# Mutating a nanobody against an Acinetobacter phage tail assembly protein

The target, a phage tail assembly protein from Acinetobacter: MTIKKDYIQEEAGTNQITLSRAYGGIGEISMREPTVQDLLSAELQAKGKSDAEQEITMFANLCEITPDFIKSLGLKDYKRIQESYRLFTE

The starting nanobody, numbered sequentially along its chain: EVQLVESGGRLVRTGGSLRLSCAASGSLFGIDYLGWFRQAPGKEREVVALIAVADGGTWHADFVKGRFTISRDNAKNTVYLQMNSLKPEDTAVYYCAAVRLRAIKIYWGQGTQVTVSS

This is the structural model for those sequences.
């Protein structure tokens, strides 16, 4: 059973995430469906770094944004990205 | 924490067959897939086959489809890879792995060498 949030809309196999505010003119992020290959890629890219950095790397790849952009988000908006990922894995 | 131990890798001739085994011990809590990955010399590691812990559903990469079969003995908590019609291109270290999607984690075994000679 999946609980949807009003800031996440599923569209054509992606999750459209509305941010609580704009960051450099960006107020919406699109997350594609994660695959096991994506997990492998994130692990390789973040080798030797923390679990937090690996998570950020995974999200950056899925959303086609930079890790620095993700690190600049308010915690509320980072949590929105985490919820989108959770919906794909539950 | 899940622990994975592979066995069965060896030298085989082109066209031959080989069965790899992976003994999984510890908790499978939160593990979505068990499976096999491989890494050939000078190449990146790649997914070979997966089996879902919840329902036993399987997936095989296109480059091994029809030749390799993943299976699991739930009673012994052992995952197998049956490898038929082996080619020199199948030469690689084969890794048993456990995948936790939500934690964004892959747990690796030590690897077992498969070498396919002409």
């Amino acid at each position: 059973m999946t609980i949807k949030k009003d800031y996440i809309q599923e569209e054509a196999g992606t999750n459209q995430i509305t941010l609580s505010r704009a960051y450099g003119g960006i107020g919406e992020i699109s997350m594609r469906e994660p695959t096991v290959q994506d997990l492998l890629s994130a692990e390789l890219q973040a080798k030797g770094k923390s679990d937090a950095e690996q998570e950020i790397t995974m999200f950056a790849n899925l959303c086609e944004i930079t890790p620095d952009f993700i690190k600049s988000l308010g915690l509320k908006d980072y949590k929105r990205i985490q919820e989108s990922y959770r919906l794909f894995t539950e | 924490e899940v622990q994975l131990v592979e066995s069965g890798g060896r030298l085989v001739r082109t066209g031959g067959s080989l069965r790899l085994s992976c003994a999984a011990s510890g908790s499978l809590f939160g593990i979505d897939y068990l499976g096999w990955f491989r890494q050939a010399p000078g190449k990146e590691r790649e997914v070979v086959a997966l089996i879902a812990v919840a329902d036993g559903g399987t997936w095989h990469a296109d480059f091994v489809k029809g030749r390799f079969t993943i299976s699991r003995d739930n009673a012994k908590n052992t995952v197998y890879l049956q490898m038929n019609s082996l080619k020199p291109e199948d030469t690689a270290v084969y890794y048993c792995a456990a995948v936790r999607l939500r934690a964004i984690k892959i747990y690796w075994g030590q690897g077992t060498q498969v070498t396919v000679s002409s």

Every structure and binding outcome here is a computer prediction, and none has been measured.

## Val99→Phe and Arg102→Ser

Q: In the binder's CDR3 loop, Val99 rests against target Val36, while Arg102 forms a salt bridge with target Glu90 and lies against the like-charged Arg86. What do Val99→Phe and Arg102→Ser do together?

A: The candidate is predicted to bind far worse, with no reliable placement on the target. The phenyl ring may crowd Val36, but this pair cannot assign blame.

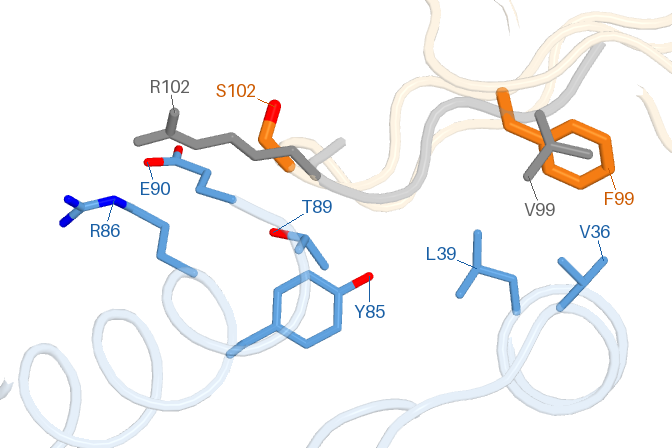
Val99→Phe and Arg102→Ser, old side chains gray and new ones orange, with target residues including Val36, Arg86 and Glu90 in blue. These views use one predicted model apiece and draw its polar contacts as dashes; only those that persist from model to model count as bonds in the text.

## Arg102→Ser

Q: What if Arg102→Ser comes alone, removing the binder's salt bridge to target Glu90?

A: Predicted binding is about the same, so the starting design stays. Serine only grazes target Tyr85. Arginine's attraction to Glu90 may be offset by repulsion from target Arg86, and the previous loss now points to Val99→Phe.

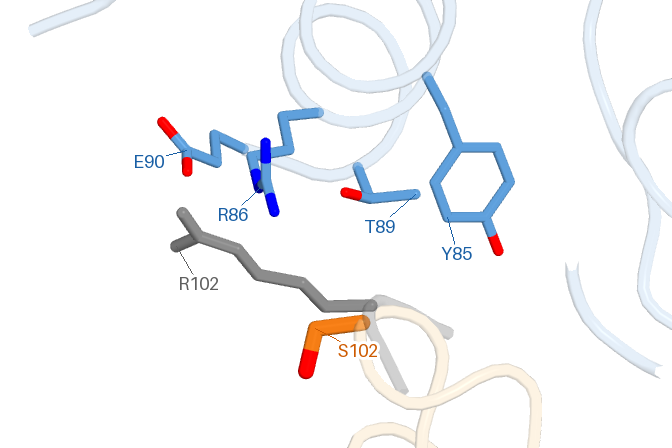
Arg102→Ser with target Tyr85, Arg86, Thr89 and Glu90.

## Arg102→Asn and Ile104→Asn

Q: In CDR3, Ile104 nestles among target Glu55, Met58, Phe59 and Tyr85, with a backbone hydrogen bond to Gln54. How does Ile104→Asn fare alongside Arg102→Asn, beside target Arg86 and Glu90?

A: This pair is predicted to bind far worse, and no dependable complex emerges. A polar amide in the largely hydrophobic pocket is the likelier cause, though neither mutation is isolated.

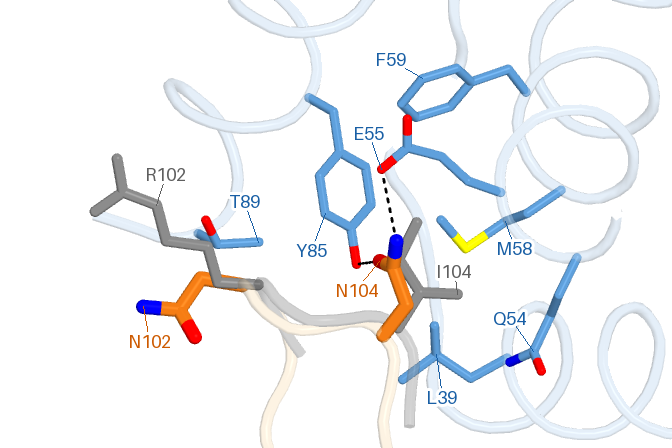
Arg102→Asn and Ile104→Asn with target Met58, Phe59 and Tyr85.

## Leu50→Phe and Arg102→Leu

Q: Leu50 in CDR2 touches target Val36, and binder Arg102 meets target Arg86 and Glu90. What follows from Leu50→Phe with Arg102→Leu?

A: Far worse binding is predicted, leaving the binder's position uncertain. An aromatic ring may be too bulky beside Val36, although Leu102 could contribute.

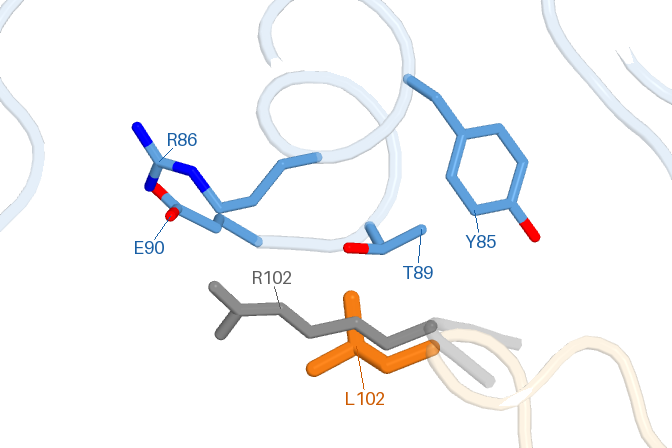
Arg102→Leu with target Tyr85, Arg86, Thr89 and Glu90.

## Leu101→His

Q: Leu101 in CDR3 contacts target Leu39 and Thr89 and makes a backbone hydrogen bond to Tyr85. What does Leu101→His do?

A: The candidate is predicted to bind far worse and cannot be placed reliably. Histidine's polar ring probably suits the surface around Leu39 less than a hydrophobic side chain does.

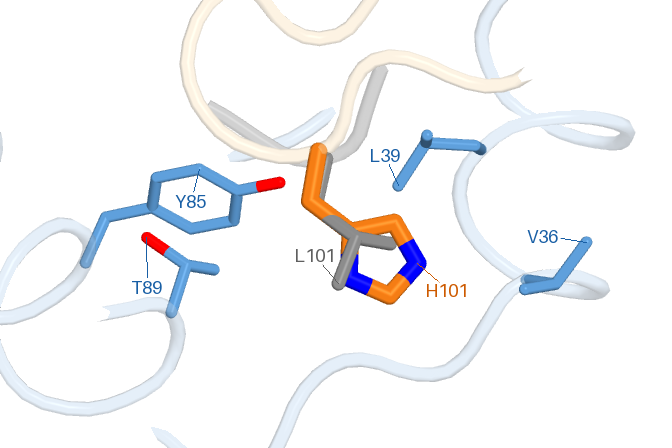
Leu101→His with target Val36, Leu39, Tyr85 and Thr89.

## Arg102→Gln

Q: Arg102→Gln removes the binder's charge next to target Arg86 and Glu90. How does it compare?

A: The prediction is essentially unchanged, and arginine stays. Glutamine merely brushes target Tyr85, Arg86, Thr89 and Glu90, again suggesting that the salt bridge is dispensable.

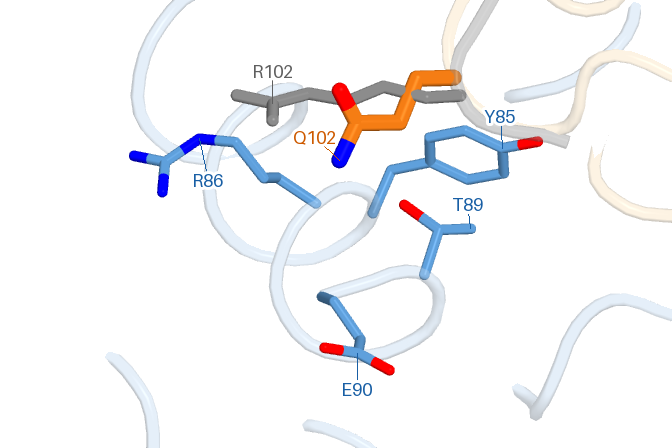
Arg102→Gln with target Tyr85, Arg86, Thr89 and Glu90.

## Lys105→His

Q: Lys105 in CDR3 forms a salt bridge with target Asp51. What happens with Lys105→His?

A: Predicted binding is far worse, with no trustworthy arrangement of the two proteins. Histidine is shorter and mostly neutral, so lysine's charge or reach may matter, though not necessarily through that salt bridge.

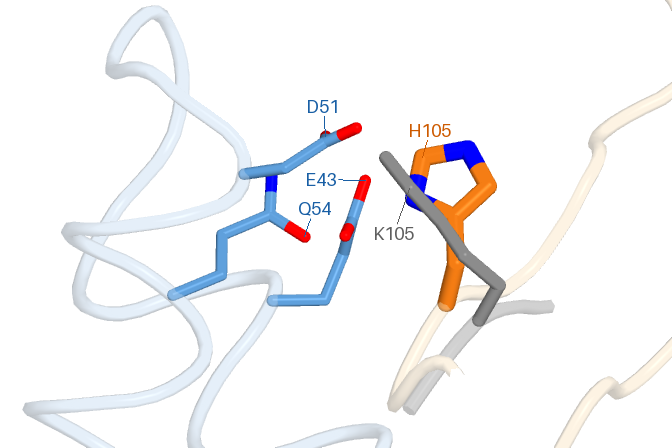
Lys105→His with target Glu43, Asp51 and Gln54.

## Leu50→Lys

Q: Binder Leu50 lies against target Val36. What is the effect of Leu50→Lys?

A: This candidate is predicted to bind far worse and finds no clear binding position. Burying a charge against valine, which cannot compensate for the lost water, is probably costly.

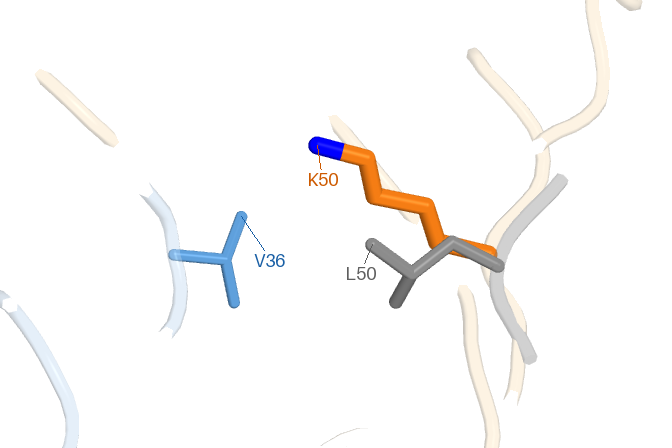
Leu50→Lys with target Val36.

## Phe29→Arg and Ile104→Leu

Q: Phe29 in CDR1 has no consistent target contact, while binder Ile104 sits among target Glu55, Met58, Phe59 and Tyr85. How do Phe29→Arg and Ile104→Leu fare?

A: Predicted binding holds about level, and neither is kept. Arg29 also lacks a steady partner. Leu104 trades target Phe59 for Leu39, and framework Val47 gains contact with target Gln37. The pocket seems to accept another aliphatic shape.

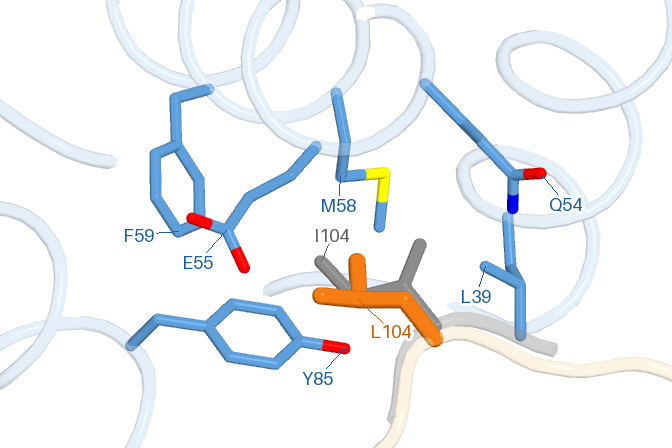
Ile104→Leu with target Leu39, Met58, Phe59 and Tyr85.

## Ile104→Met

Q: Ile104→Met puts an unbranched side chain into the same target pocket, beside Met58, Phe59 and Tyr85. What is the result?

A: The candidate is predicted to bind better and becomes the best design so far. Met104 keeps all of isoleucine's contacts and also reaches target Leu39. Its longer, flexible side chain probably fits the pocket more closely.

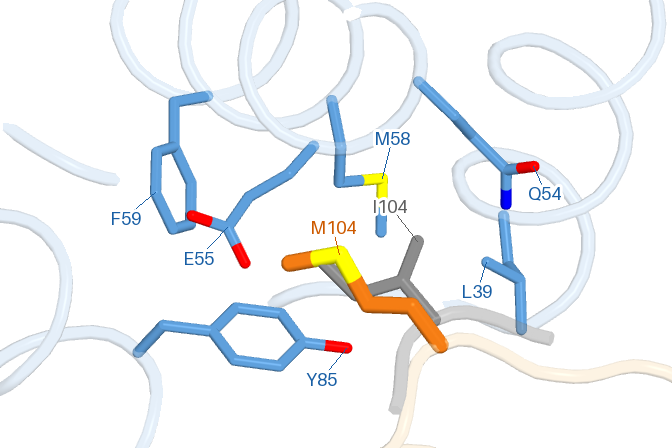
Ile104→Met with target Leu39, Met58, Phe59 and Tyr85.

## Met104→Arg

Q: Binder Met104 touches the target's acidic Glu55 as well as Leu39, Met58, Phe59 and Tyr85. What does Met104→Arg do?

A: It is predicted to bind far worse. Arginine makes a salt bridge with Glu55 but loses Phe59. The ion pair apparently cannot repay the cost of putting a charge among hydrophobic residues.

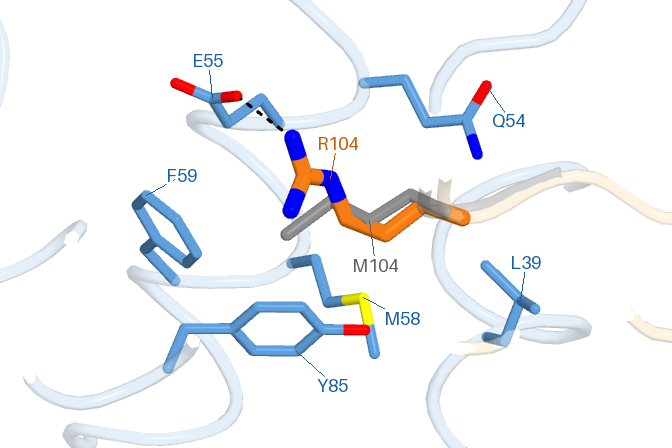
Met104→Arg with target Glu55, Met58 and Phe59.

## Met104→Asp

Q: What about a negative charge, Met104→Asp, where the binder meets target Glu55, Met58 and Phe59?

A: Far worse binding is predicted, without a credible complex. Aspartate is probably too short and polar for the pocket, and Glu55 may repel it.

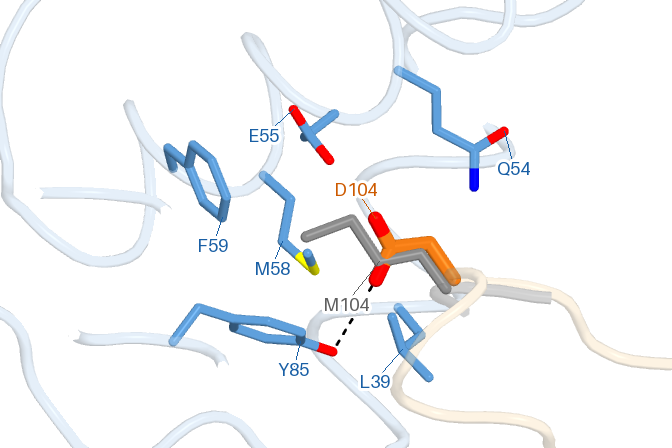
Met104→Asp with target Glu55, Met58 and Phe59.

## Leu50→Met

Q: How does Leu50→Met fare where CDR2 meets target Val36?

A: The candidate is predicted to bind worse, so leucine stays. Methionine still touches Val36, and the contacts do not explain the loss.

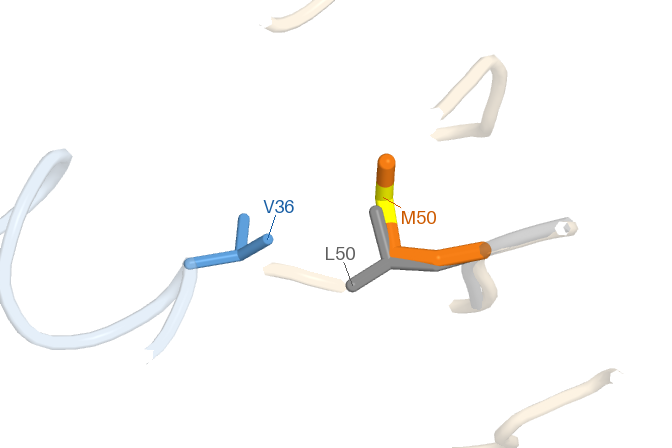
Leu50→Met with target Val36.

## Leu101→Phe

Q: In the best design so far, Leu101 touches target Thr89 and has its backbone hydrogen bond to Tyr85. What comes of Leu101→Phe?

A: Better binding is predicted, and Phe101 is carried forward with Met104. The hydrogen bond remains, while the side chain leaves Thr89 to lie across target Pro34, Thr35, Val36 and Leu39. Covering this largely nonpolar patch probably accounts for the gain.

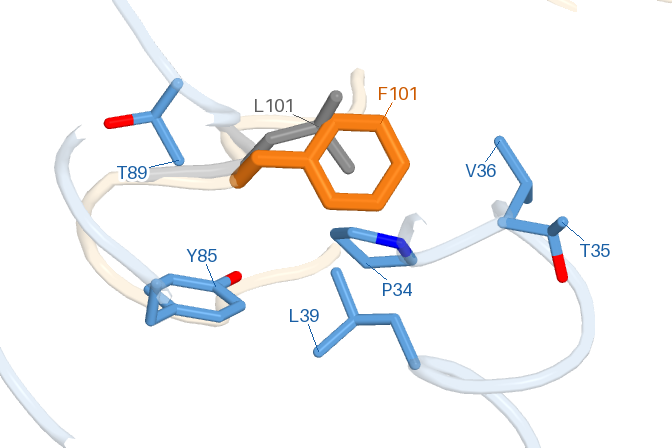
Leu101→Phe with target Pro34, Thr35, Val36 and Leu39.

## Arg102→Trp and Lys105→Ile

Q: Binder Arg102 now rests against target Arg86, and binder Lys105 only skims target Leu39. What do Arg102→Trp and Lys105→Ile do?

A: Together they are predicted to bind far worse. The new residues touch the same partners, so contacts offer little explanation. Both candidates that replace Lys105 fare badly, hinting at a role beyond its earlier salt bridge, but Trp102 could also be responsible.

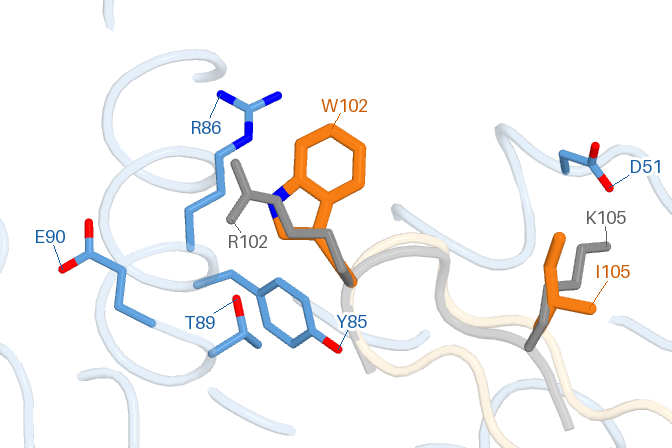
Arg102→Trp and Lys105→Ile with target Asp51, Arg86 and Glu90.

## Phe101→Val

Q: Binder Phe101 covers target Pro34, Thr35, Val36 and Leu39. How does Phe101→Val compare?

A: This candidate is predicted to bind far worse. Valine keeps the backbone bond to target Tyr85 and touches Thr89, but seems too short to cover the patch. A new contact between binder Val47 and target Gln37 does not make up for it.

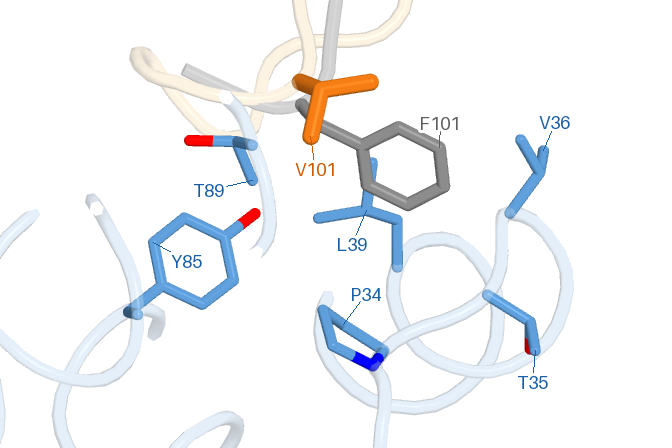
Phe101→Val with target Pro34, Val36, Leu39 and Thr89.

## Leu50→Ile and Arg100→Asp

Q: Binder Leu50 contacts target Val36, while Arg100 in CDR3 just brushes target Leu39. What happens with Leu50→Ile and Arg100→Asp?

A: The pair is predicted to bind better, and both join the best design so far. Ile50 still meets Val36 and Asp100 still brushes Leu39, leaving the gain unexplained by contacts. Different branching, altered loop charge or both could be at work.

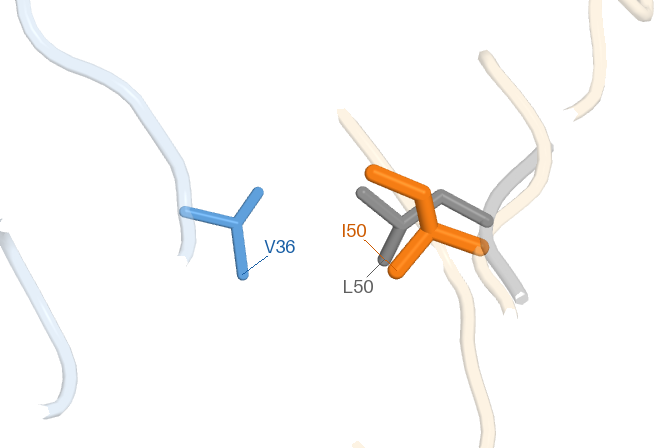
Leu50→Ile with target Val36.

## Phe101→Val and Met104→Ile

Q: Binder Phe101 spans the patch around target Val36, and binder Met104 fills the pocket by target Met58 and Phe59. What do Phe101→Val and Met104→Ile do together?

A: The prediction is for far worse binding. Ile104 retains the pocket contacts, but Val101 leaves the patch for target Thr89, and binder Val99 loses Val36. Given its effect alone, Phe101→Val probably causes much of the drop.

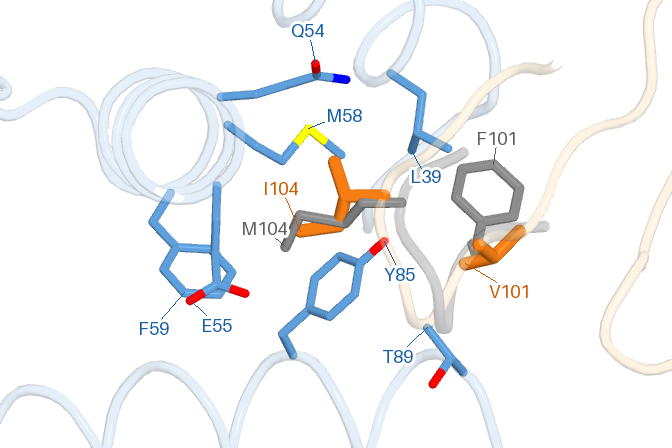
Phe101→Val and Met104→Ile with target Met58, Phe59, Tyr85 and Thr89.

## Phe101→Met

Q: Phe101→Met replaces the binder's ring on target Pro34, Thr35, Val36 and Leu39 with a flexible chain. What follows?

A: The candidate is predicted to bind about as well, and Phe101 stays. Methionine covers the same patch and keeps the backbone bond to target Tyr85. Binder Met104 regains target Leu39, a contact absent from the best design so far, while framework Trp108 loses its packing against target Glu43. Hydrophobic reach appears to matter more here than aromaticity.

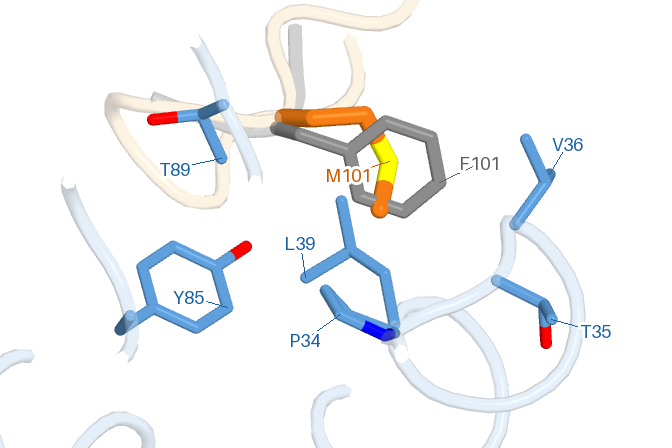
Phe101→Met with target Pro34, Thr35, Val36 and Leu39.

## The final design and what this target wants

The best design overall carries Leu50→Ile, Arg100→Asp, Leu101→Phe and Ile104→Met, and is predicted to bind far better than the starting nanobody.

Its sequence: EVQLVESGGRLVRTGGSLRLSCAASGSLFGIDYLGWFRQAPGKEREVVAIIAVADGGTWHADFVKGRFTISRDNAKNTVYLQMNSLKPEDTAVYYCAAVDFRAMKIYWGQGTQVTVSS

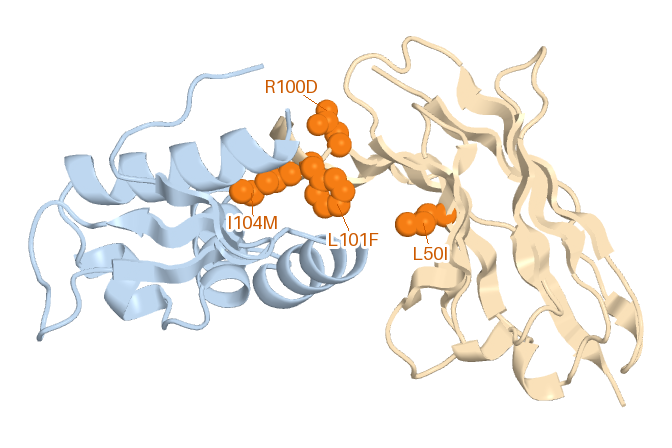
The final complex, with the target pale blue, the binder pale orange and the mutated side chains as orange spheres.

The predictions favor long hydrophobic side chains at two CDR3 positions. At 101, phenylalanine or methionine covers target Pro34, Thr35, Val36 and Leu39. At 104, methionine does best among those tried in the pocket formed by target Glu55, Met58, Phe59 and Tyr85. These positions also make backbone hydrogen bonds to target Tyr85 and Gln54, respectively.

Nearby, binder Tyr33, Phe37, Val47, Ile50 and Val99 surround target Val36. Binder Phe37, Ile106 and Trp108 cover target Leu40, and the tryptophan hydrogen-bonds to target Glu43. Of these binder positions only 50 and 99 are varied, and the predictions favor compact aliphatic residues: valine at 99, and leucine or isoleucine at 50, the latter tried only with Asp100. Position 102 tolerates serine or glutamine, while Lys105 is safest kept.

The predictions argue against charged or polar residues at 104, valine or histidine at 101, lysine or methionine at 50, and probably aromatic bulk at 50 or 99.